Nanobody design against an ASCH domain-containing protein

The target is an ASCH domain-containing protein from Actinomycetes.

Target sequence: MTDVRALTIRQPWAALIAHGTKRVENRTWGTAWRDTLLIHAAKQADPYPASVTLVDGADVRSSIIAVATLADIHVCNGKCSPWAEAGCHHWVLSDVRPLAEPVLCKGAQGLWRPHLTQDARRDLHIDFPEGDQSDD

Starting nanobody, numbered sequentially along the chain: QVQLVETGGGLVQPGGSLRLSCTASGFDLSDYLMTWYRQAPGKQRELVAVINIDGSRTNYTDSVRGRFTISRDNTKNMVYLQMNSLKPEDTAVYYCNVLLSKSWGQGTQVTVSS

Backbone model:
């Protein structure tokens, strides 16, 4: 089984990852962990202009909305990406896949372990279905 | 290094026009929703216009709708703001940015005065 973690992110930033081109998330902390990262839209949102209506899914709350890979974390002067803020740990995301249907669930602080059923893992394409990996 | 540079500001009389340009370096604009913001003296920075990655959808704050046009040329890595029927209330420093990015350039000054 893939070691799956989630990161809770306030809107509209979560939707900018899932449906936009945001691939750097700014945090004050880092980790050595690198694997499948679920993008979770927080219950609370940050204020933002109505123009973000051009970003699909920015109104979704309390849900997993995308699957990504946490590829790297580094600190730099903020010039590595238009999304990067100087002095933050820059969480670099790759292989971002938005979900067709958000998966309602509670978030948590930090890098957390979601409680996923086998059906949810299949629907998120996290693991190979058992039948697909069988040669017998 | 990523950078956005705004040009084309200046002094213009009411009713006049200006075209602002935004040049990106260090990243490919074609991957990003792009914005123009403005900040008048003593006021908070406010969104003016937004454009999606291929330019097919745009939106504007109400005070500029019908007068300003955002556009992009992804082959030149540039975003533009055509400003027509300018009013003294449009006087501000204008900034381009990736949608909702907090990393700002120096901007370009637009002054509308008789």
């Amino acid at each position: 089984m893939t070691d799956v973690r989630a990161l809770t992110i306030r809107q509209p930033w979560a939707a900018l990852i899932a449906h936009g081109t945001k691939r750097v998330e700014n945090r004050t902390w880092g980790t050595a962990w690198r694997d499948t990262l679920l993008i979770h839209a927080a219950k609370q949102a940050d204020p933002y202009p109505a123009s973000v209506t051009l970003v699909d899914g920015a109104d979704v709350r309390s849900s997993i909305i995308a699957v990504a890979t946490l590829a790297d974390i580094h600190v730099c002067n903020g010039k590595c990406s238009p999304w990067a803020e100087a002095g933050c740990h820059h969480w670099v995301l790759s292989d971002v896949r938005p979900l067709a249907e958000p998966v309602l669930c509670k978030g948590a602080q930090g890098l957390w372990r979601p409680h996923l059923t086998q059906d949810a893992r299949r629907d998120l394409h996290i693991d190979f279905p058992e039948g697909d990996q069988s040669d017998d | 290094q990523v950078q956005l540079v705004e040009t084309g500001g200046g002094l213009v009389q009411p009713g006049g026009s200006l075209r602002l340009s935004c040049t990106a370096s260090g990243f490919d604009l074609s991957d990003y929703l792009m914005t123009w913001y403005r900040q008048a003296p003593g006021k908070q920075r406010e969104l003016v216009a937004v454009i999606n990655i291929d330019g097919s959808r745009t939106n504007y704050t109400d005070s500029v709708r019908g007068r300003f046009t955002i556009s992009r040329d992804n082959t030149k890595n540039m975003v533009y703001l055509q400003m027509n029927s300018l009013k003294p209330e449009d006087t501000a420093v204008y900034y381009c940015n990736v949608l909702l990015s907090k990393s700002w350039g120096q901007g370009t000054q637009v002054t509308v005065s008789s």

All structures and binding outcomes here are computed predictions, not measurements.

1. What does editing the binder's valine 50 to isoleucine, in CDR2, do? Result: predicted binding is essentially unchanged. Both side chains rest against target Ser51 and Leu54, so the extra carbon appears to fit without adding anything useful. The starting design remains the parent.

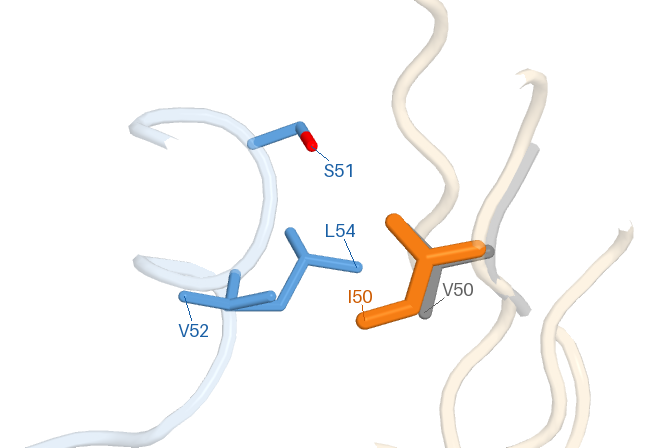
Valine 50 to isoleucine near target Ser51, Val52 and Leu54, with the old side chain gray, the new one orange and target residues blue. Throughout, dashed lines are the polar contacts of just the one model drawn; the text follows the consensus of the predictions, so the two can differ.

2. How does a candidate with arginine 57 to lysine and asparagine 59 to leucine, both in CDR2, compare? Result: it performs about like the parent in silico. Lys57 gives up arginine's contact with target Leu54, while Leu59 settles against target Ser51 and Leu54, which asparagine only grazed. Loss and gain may cancel, and neither edit is kept.

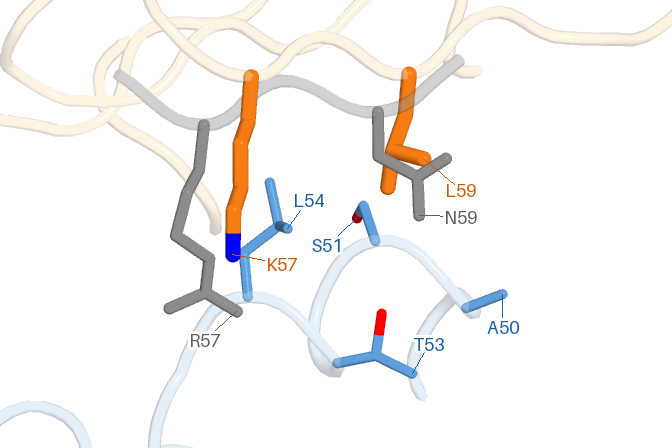
Arginine 57 to lysine and asparagine 59 to leucine, with target Ser51, Thr53 and Leu54.

3. What follows from valine 98 to alanine in CDR3? Result: the candidate comes out behind in the prediction and is dropped. Val98 lies against target Pro82 and Trp83, whereas the alanine version has no reliably modelled placement. A lone methyl group may be too small to support that nonpolar contact.

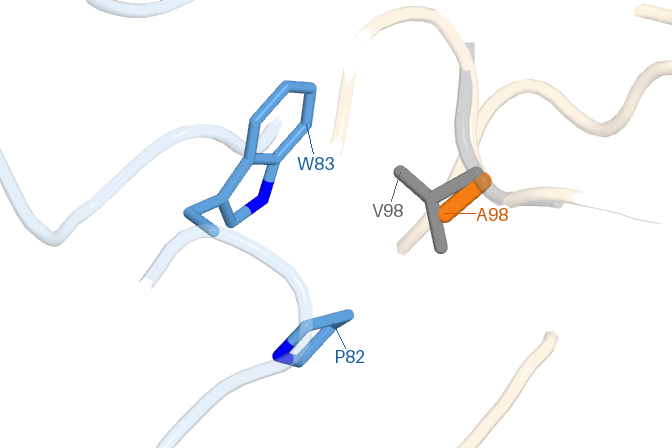
Valine 98 to alanine beside target Pro82 and Trp83.

4. What about leucine 100 to aspartate, also in CDR3? Result: predicted binding is reduced, so the parent stays. Leu100 sits among target Pro12, Trp13, Leu16 and Val52. With aspartate the docking is uncertain, plausibly because a charge is costly to bury in such oily surroundings.

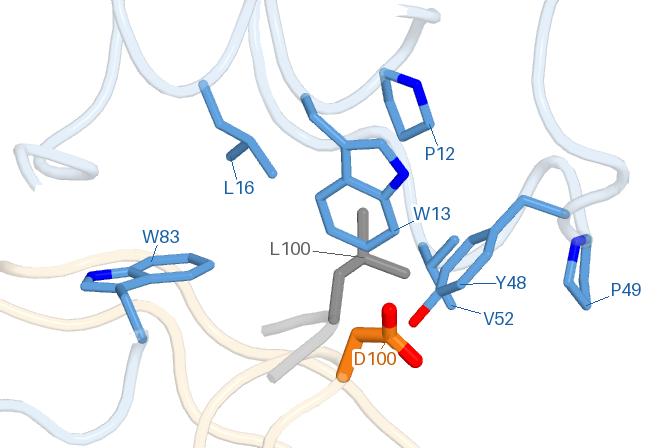
Leucine 100 to aspartate among target Pro12, Trp13, Leu16 and Val52.

5. Does aspartate 31 to glutamine, in CDR1, matter? Result: the candidate is about level in the prediction and is not adopted. Either residue touches target Thr21 and hydrogen-bonds to it through the binder's backbone, a bond that needs no particular side chain.

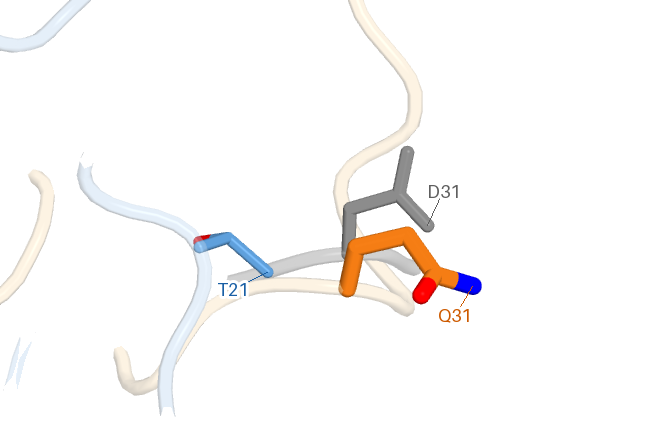
Aspartate 31 to glutamine next to target Thr21.

6. How does CDR3 respond to leucine 100 to glycine together with serine 101 to glycine? Result: predicted binding is greatly improved, and this candidate becomes the parent. Leucine's hydrophobic contacts largely vanish, as does serine's hydrogen bond to the backbone of target Pro82. However, binder Lys102 now bonds to Pro82 backbone to backbone and lies against target Trp83 and Ala84. Glycine's flexibility may let the loop settle more closely, though neither edit can be credited alone.

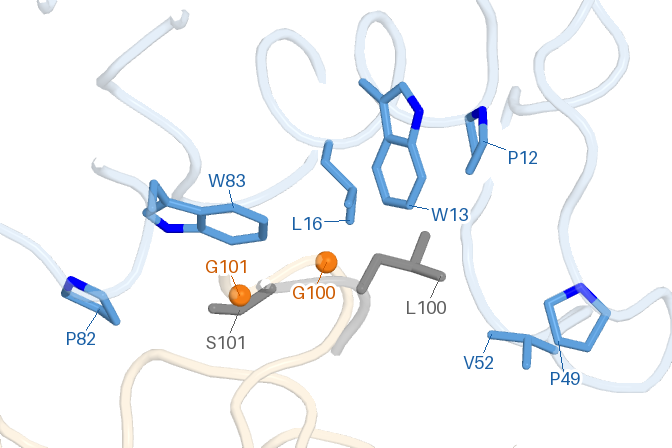
Leucine 100 to glycine and serine 101 to glycine, with target Trp13, Leu16, Pro82 and Trp83.

7. What happens with valine 50 to threonine in CDR2 and glycine 100 to alanine in CDR3? Result: the candidate underperforms badly in silico and is discarded. Thr50 still meets target Leu54 and Ala100 gains contact with target Trp13, but binder Leu33 loses its hold on Leu54. Either a hydroxyl beside a nonpolar patch or a less flexible loop could be responsible.

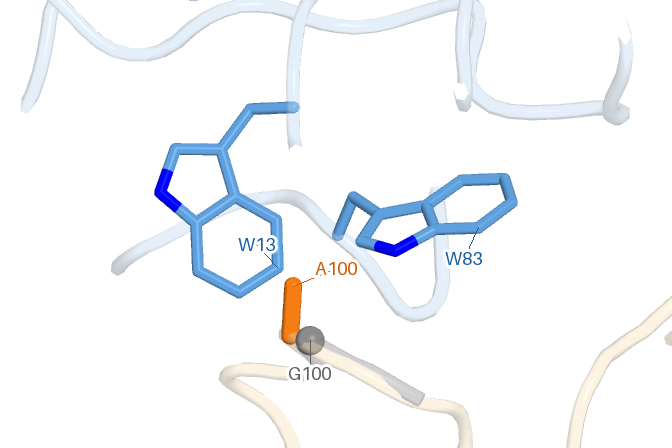
Glycine 100 to alanine near target Trp13 and Trp83.

8. How do glycine 101 to arginine and serine 103 to valine, both in CDR3, fare? Result: this pair comes out far behind in the prediction, and the parent stands. Arg101 reaches target Pro82, but Val103 cannot make serine's hydrogen bond to target Lys79. Binder Gln1 and Val2 also detach from Lys79. Those losses may be the cause, or arginine's positive charge may suit the site poorly.

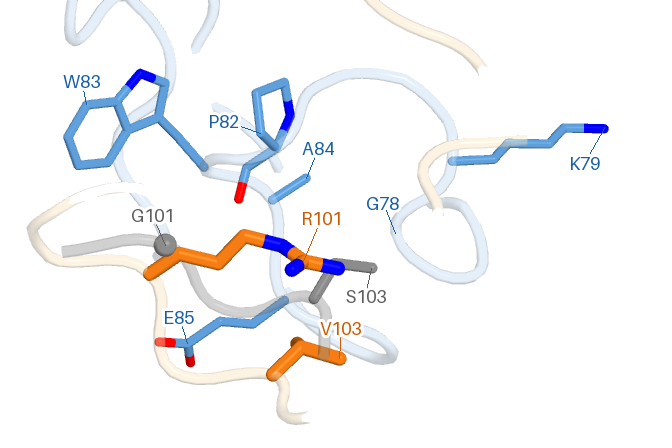
Glycine 101 to arginine and serine 103 to valine, with target Lys79, Pro82 and Trp83.

9. What is the effect of arginine 57 to leucine in CDR2 with serine 103 to tyrosine in CDR3? Result: predicted binding is sharply reduced, and both edits are dropped. Leu57 only brushes target Leu54, which arginine lay against, and Tyr103 leans on target Lys79 without serine's hydrogen bond. Two large setbacks now involve replacing Ser103, suggesting that a small polar residue belongs there, although neither isolates it.

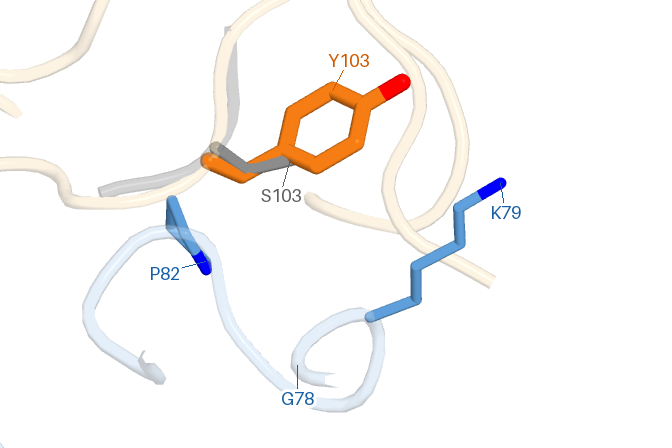
Serine 103 to tyrosine near target Gly78, Lys79 and Pro82.

10. Where does a candidate with aspartate 31 to leucine in CDR1 and leucine 99 to isoleucine in CDR3 land? Result: it underperforms the parent in silico and is set aside. Leu31 preserves the backbone hydrogen bond to target Thr21. Ile99 keeps target Leu16 but loses Val52, so isoleucine's branching close to the backbone is the likelier problem.

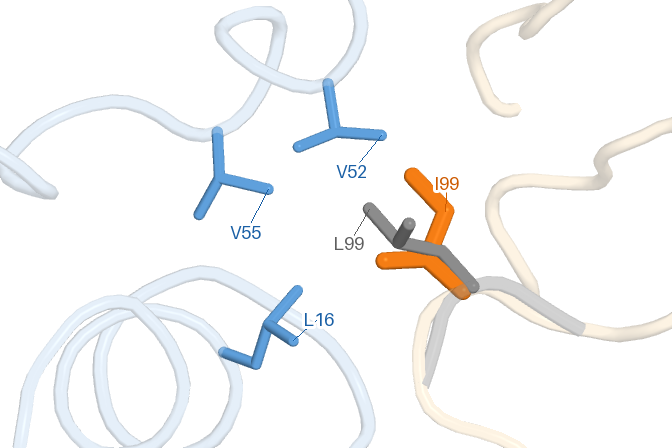
Leucine 99 to isoleucine near target Leu16, Val52 and Val55.

11. What does tyrosine 32 to glutamine do in CDR1? Result: it comes out ahead in the prediction, giving a new parent. Tyrosine lay against target Pro82 and Trp83. Glutamine retains Trp83 and hydrogen-bonds to target Thr21, while binder Asp31 loses its own bond there. Binder Leu99 and Ser103 gain backbone hydrogen bonds to Trp83 and Pro82 respectively, so removing the ring may also make room for CDR3.

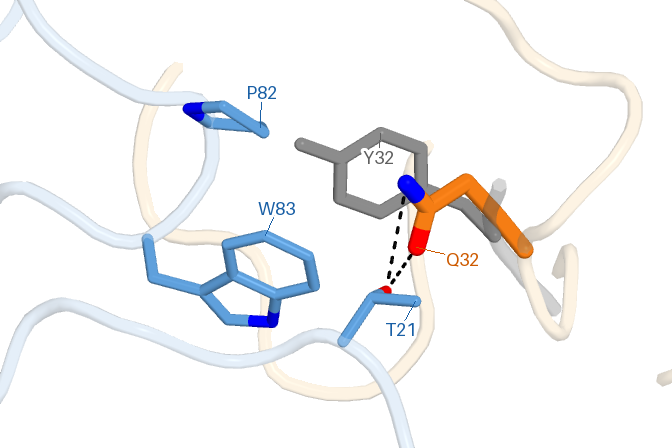
Tyrosine 32 to glutamine with target Thr21, Pro82 and Trp83.

12. How does leucine 33 to isoleucine in CDR1, plus isoleucine 51 to aspartate in CDR2, compare? Result: predicted binding is reduced, and the parent is retained. Both binder positions lose their faint contact with target Leu54, and binder Ser103 stops resting on target Pro82. These small shifts explain little. Position 51 usually faces a nanobody's core, so a charge there might disturb CDR2 itself.

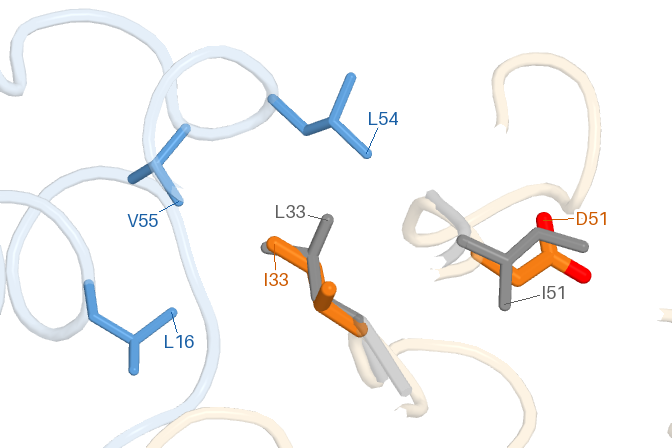
Leucine 33 to isoleucine and isoleucine 51 to aspartate, with target Leu16, Leu54 and Val55.

13. What comes of asparagine 59 to isoleucine in CDR2 and lysine 102 to valine in CDR3? Result: the candidate falls behind in the prediction and is not kept. Ile59 gains contact with target Leu54, and Val102 keeps the backbone bond to target Pro82 while adding Ala84. Yet binder Ser103 loses its hydrogen bond to target Lys79, and lysine's positive charge no longer sits near target Glu85. Those polar losses may outweigh the added packing.

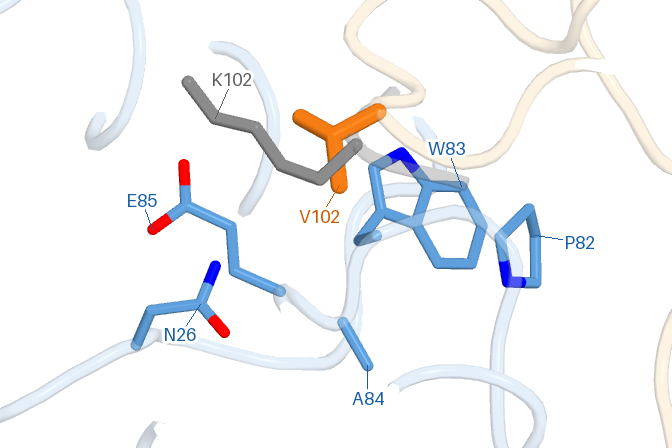
Lysine 102 to valine beside target Pro82, Trp83, Ala84 and Glu85.

14. What if glutamine 32 to tyrosine in CDR1 accompanies leucine 99 to isoleucine in CDR3? Result: the pair underperforms in silico, leaving the parent in place. Tyr32 regains target Pro82 but forfeits glutamine's hydrogen bond to target Thr21. Ile99 adds target Tyr48 but loses the backbone bond to target Trp83. Reversing a favorable edit could account for this, leaving isoleucine's share uncertain.

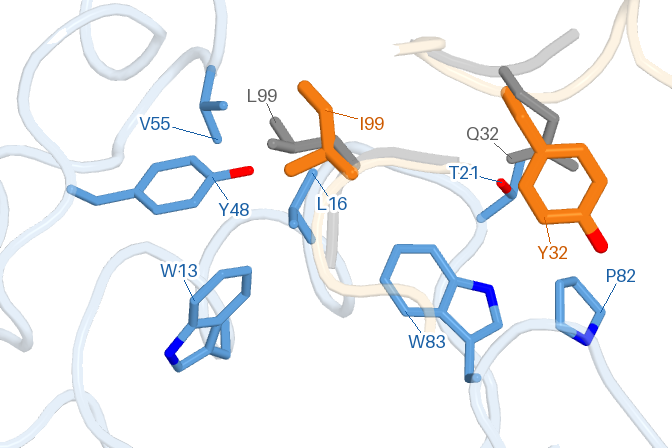
Glutamine 32 to tyrosine and leucine 99 to isoleucine, with target Leu16, Thr21, Tyr48 and Trp83.

15. How does aspartate 31 to leucine in CDR1 fare with glycine 101 to tryptophan in CDR3? Result: the candidate outperforms the parent in silico and replaces it. Position 31 only skims target Thr21 either way, whereas Trp101 lies against target Pro82 and Trp83, which glycine hardly reached. Binder Leu33 also gains target Val55, although binder Val2 lets go of target Lys79 and Ser81. Aromatic packing is the likely benefit, but the edits are not tested separately.

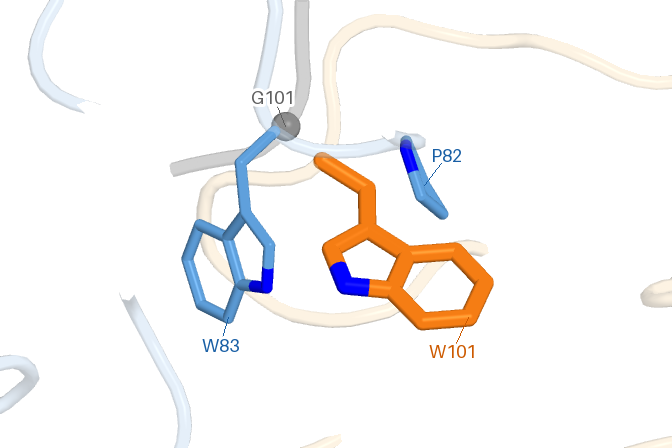
Glycine 101 to tryptophan beside target Pro82 and Trp83.

16. Does leucine 31 to tyrosine, in CDR1, make a difference? Result: predicted binding stays about the same, and leucine is retained. Both residues make only glancing contact with target Thr21, consistent with a tolerant position at the interface's edge.

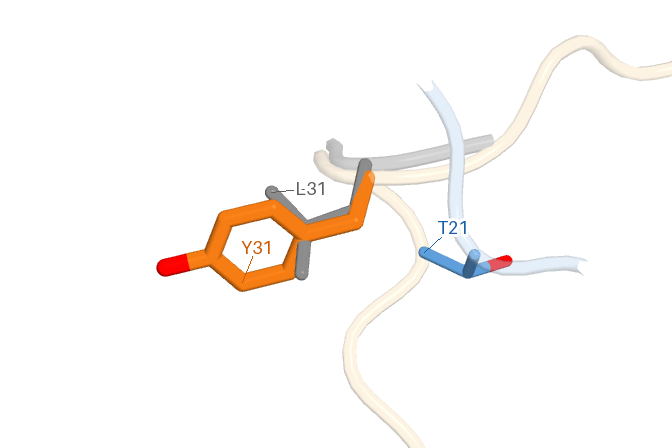
Leucine 31 to tyrosine near target Thr21.

The best design overall is candidate 15, which comes out far ahead of the start in the prediction and has a confidently modelled interface. It carries aspartate 31 to leucine, tyrosine 32 to glutamine, leucine 100 to glycine and serine 101 to tryptophan, the last by way of glycine.

Final sequence: QVQLVETGGGLVQPGGSLRLSCTASGFDLSLQLMTWYRQAPGKQRELVAVINIDGSRTNYTDSVRGRFTISRDNTKNMVYLQMNSLKPEDTAVYYCNVLGWKSWGQGTQVTVSS

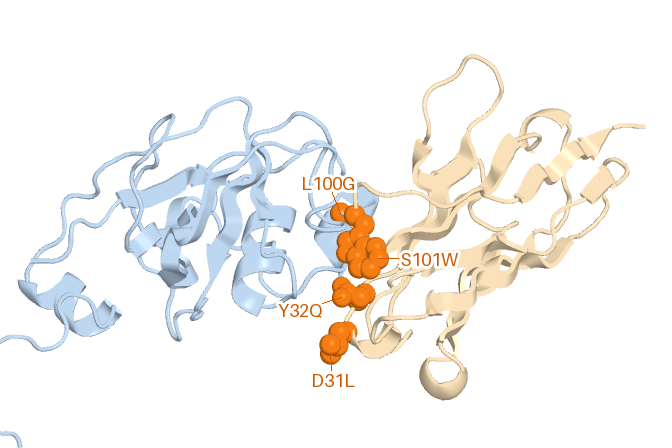
The whole final complex, with the target pale blue, the binder pale orange and side chains that differ from the start as orange spheres.

Against this target, the predictions favor a binder that grips the loop from Pro82 to Glu85 with CDR3. That appears to call for flexible glycine at binder position 100, a large aromatic at 101, and lysine at 102, bonded through its backbone to target Pro82 and lying near Glu85. Binder position 32 does better with glutamine, which hydrogen-bonds to target Thr21, than with tyrosine.

Binder Leu33, Val50 and the long side chain of Arg57 cover the target's helical Leu54, while binder Asn59 hydrogen-bonds to target Thr53 and binder Leu99 meets target Trp13 and Ser51. Binder position 31 seems permissive, and 50 accepts isoleucine.

The predictions disfavor alanine at binder position 98 and aspartate at 100. With less certainty, because these edits come in pairs, they also argue against threonine at 50, aspartate at 51, isoleucine at 99, alanine at 100, arginine at 101, and replacing Ser103 with a larger, more hydrophobic residue.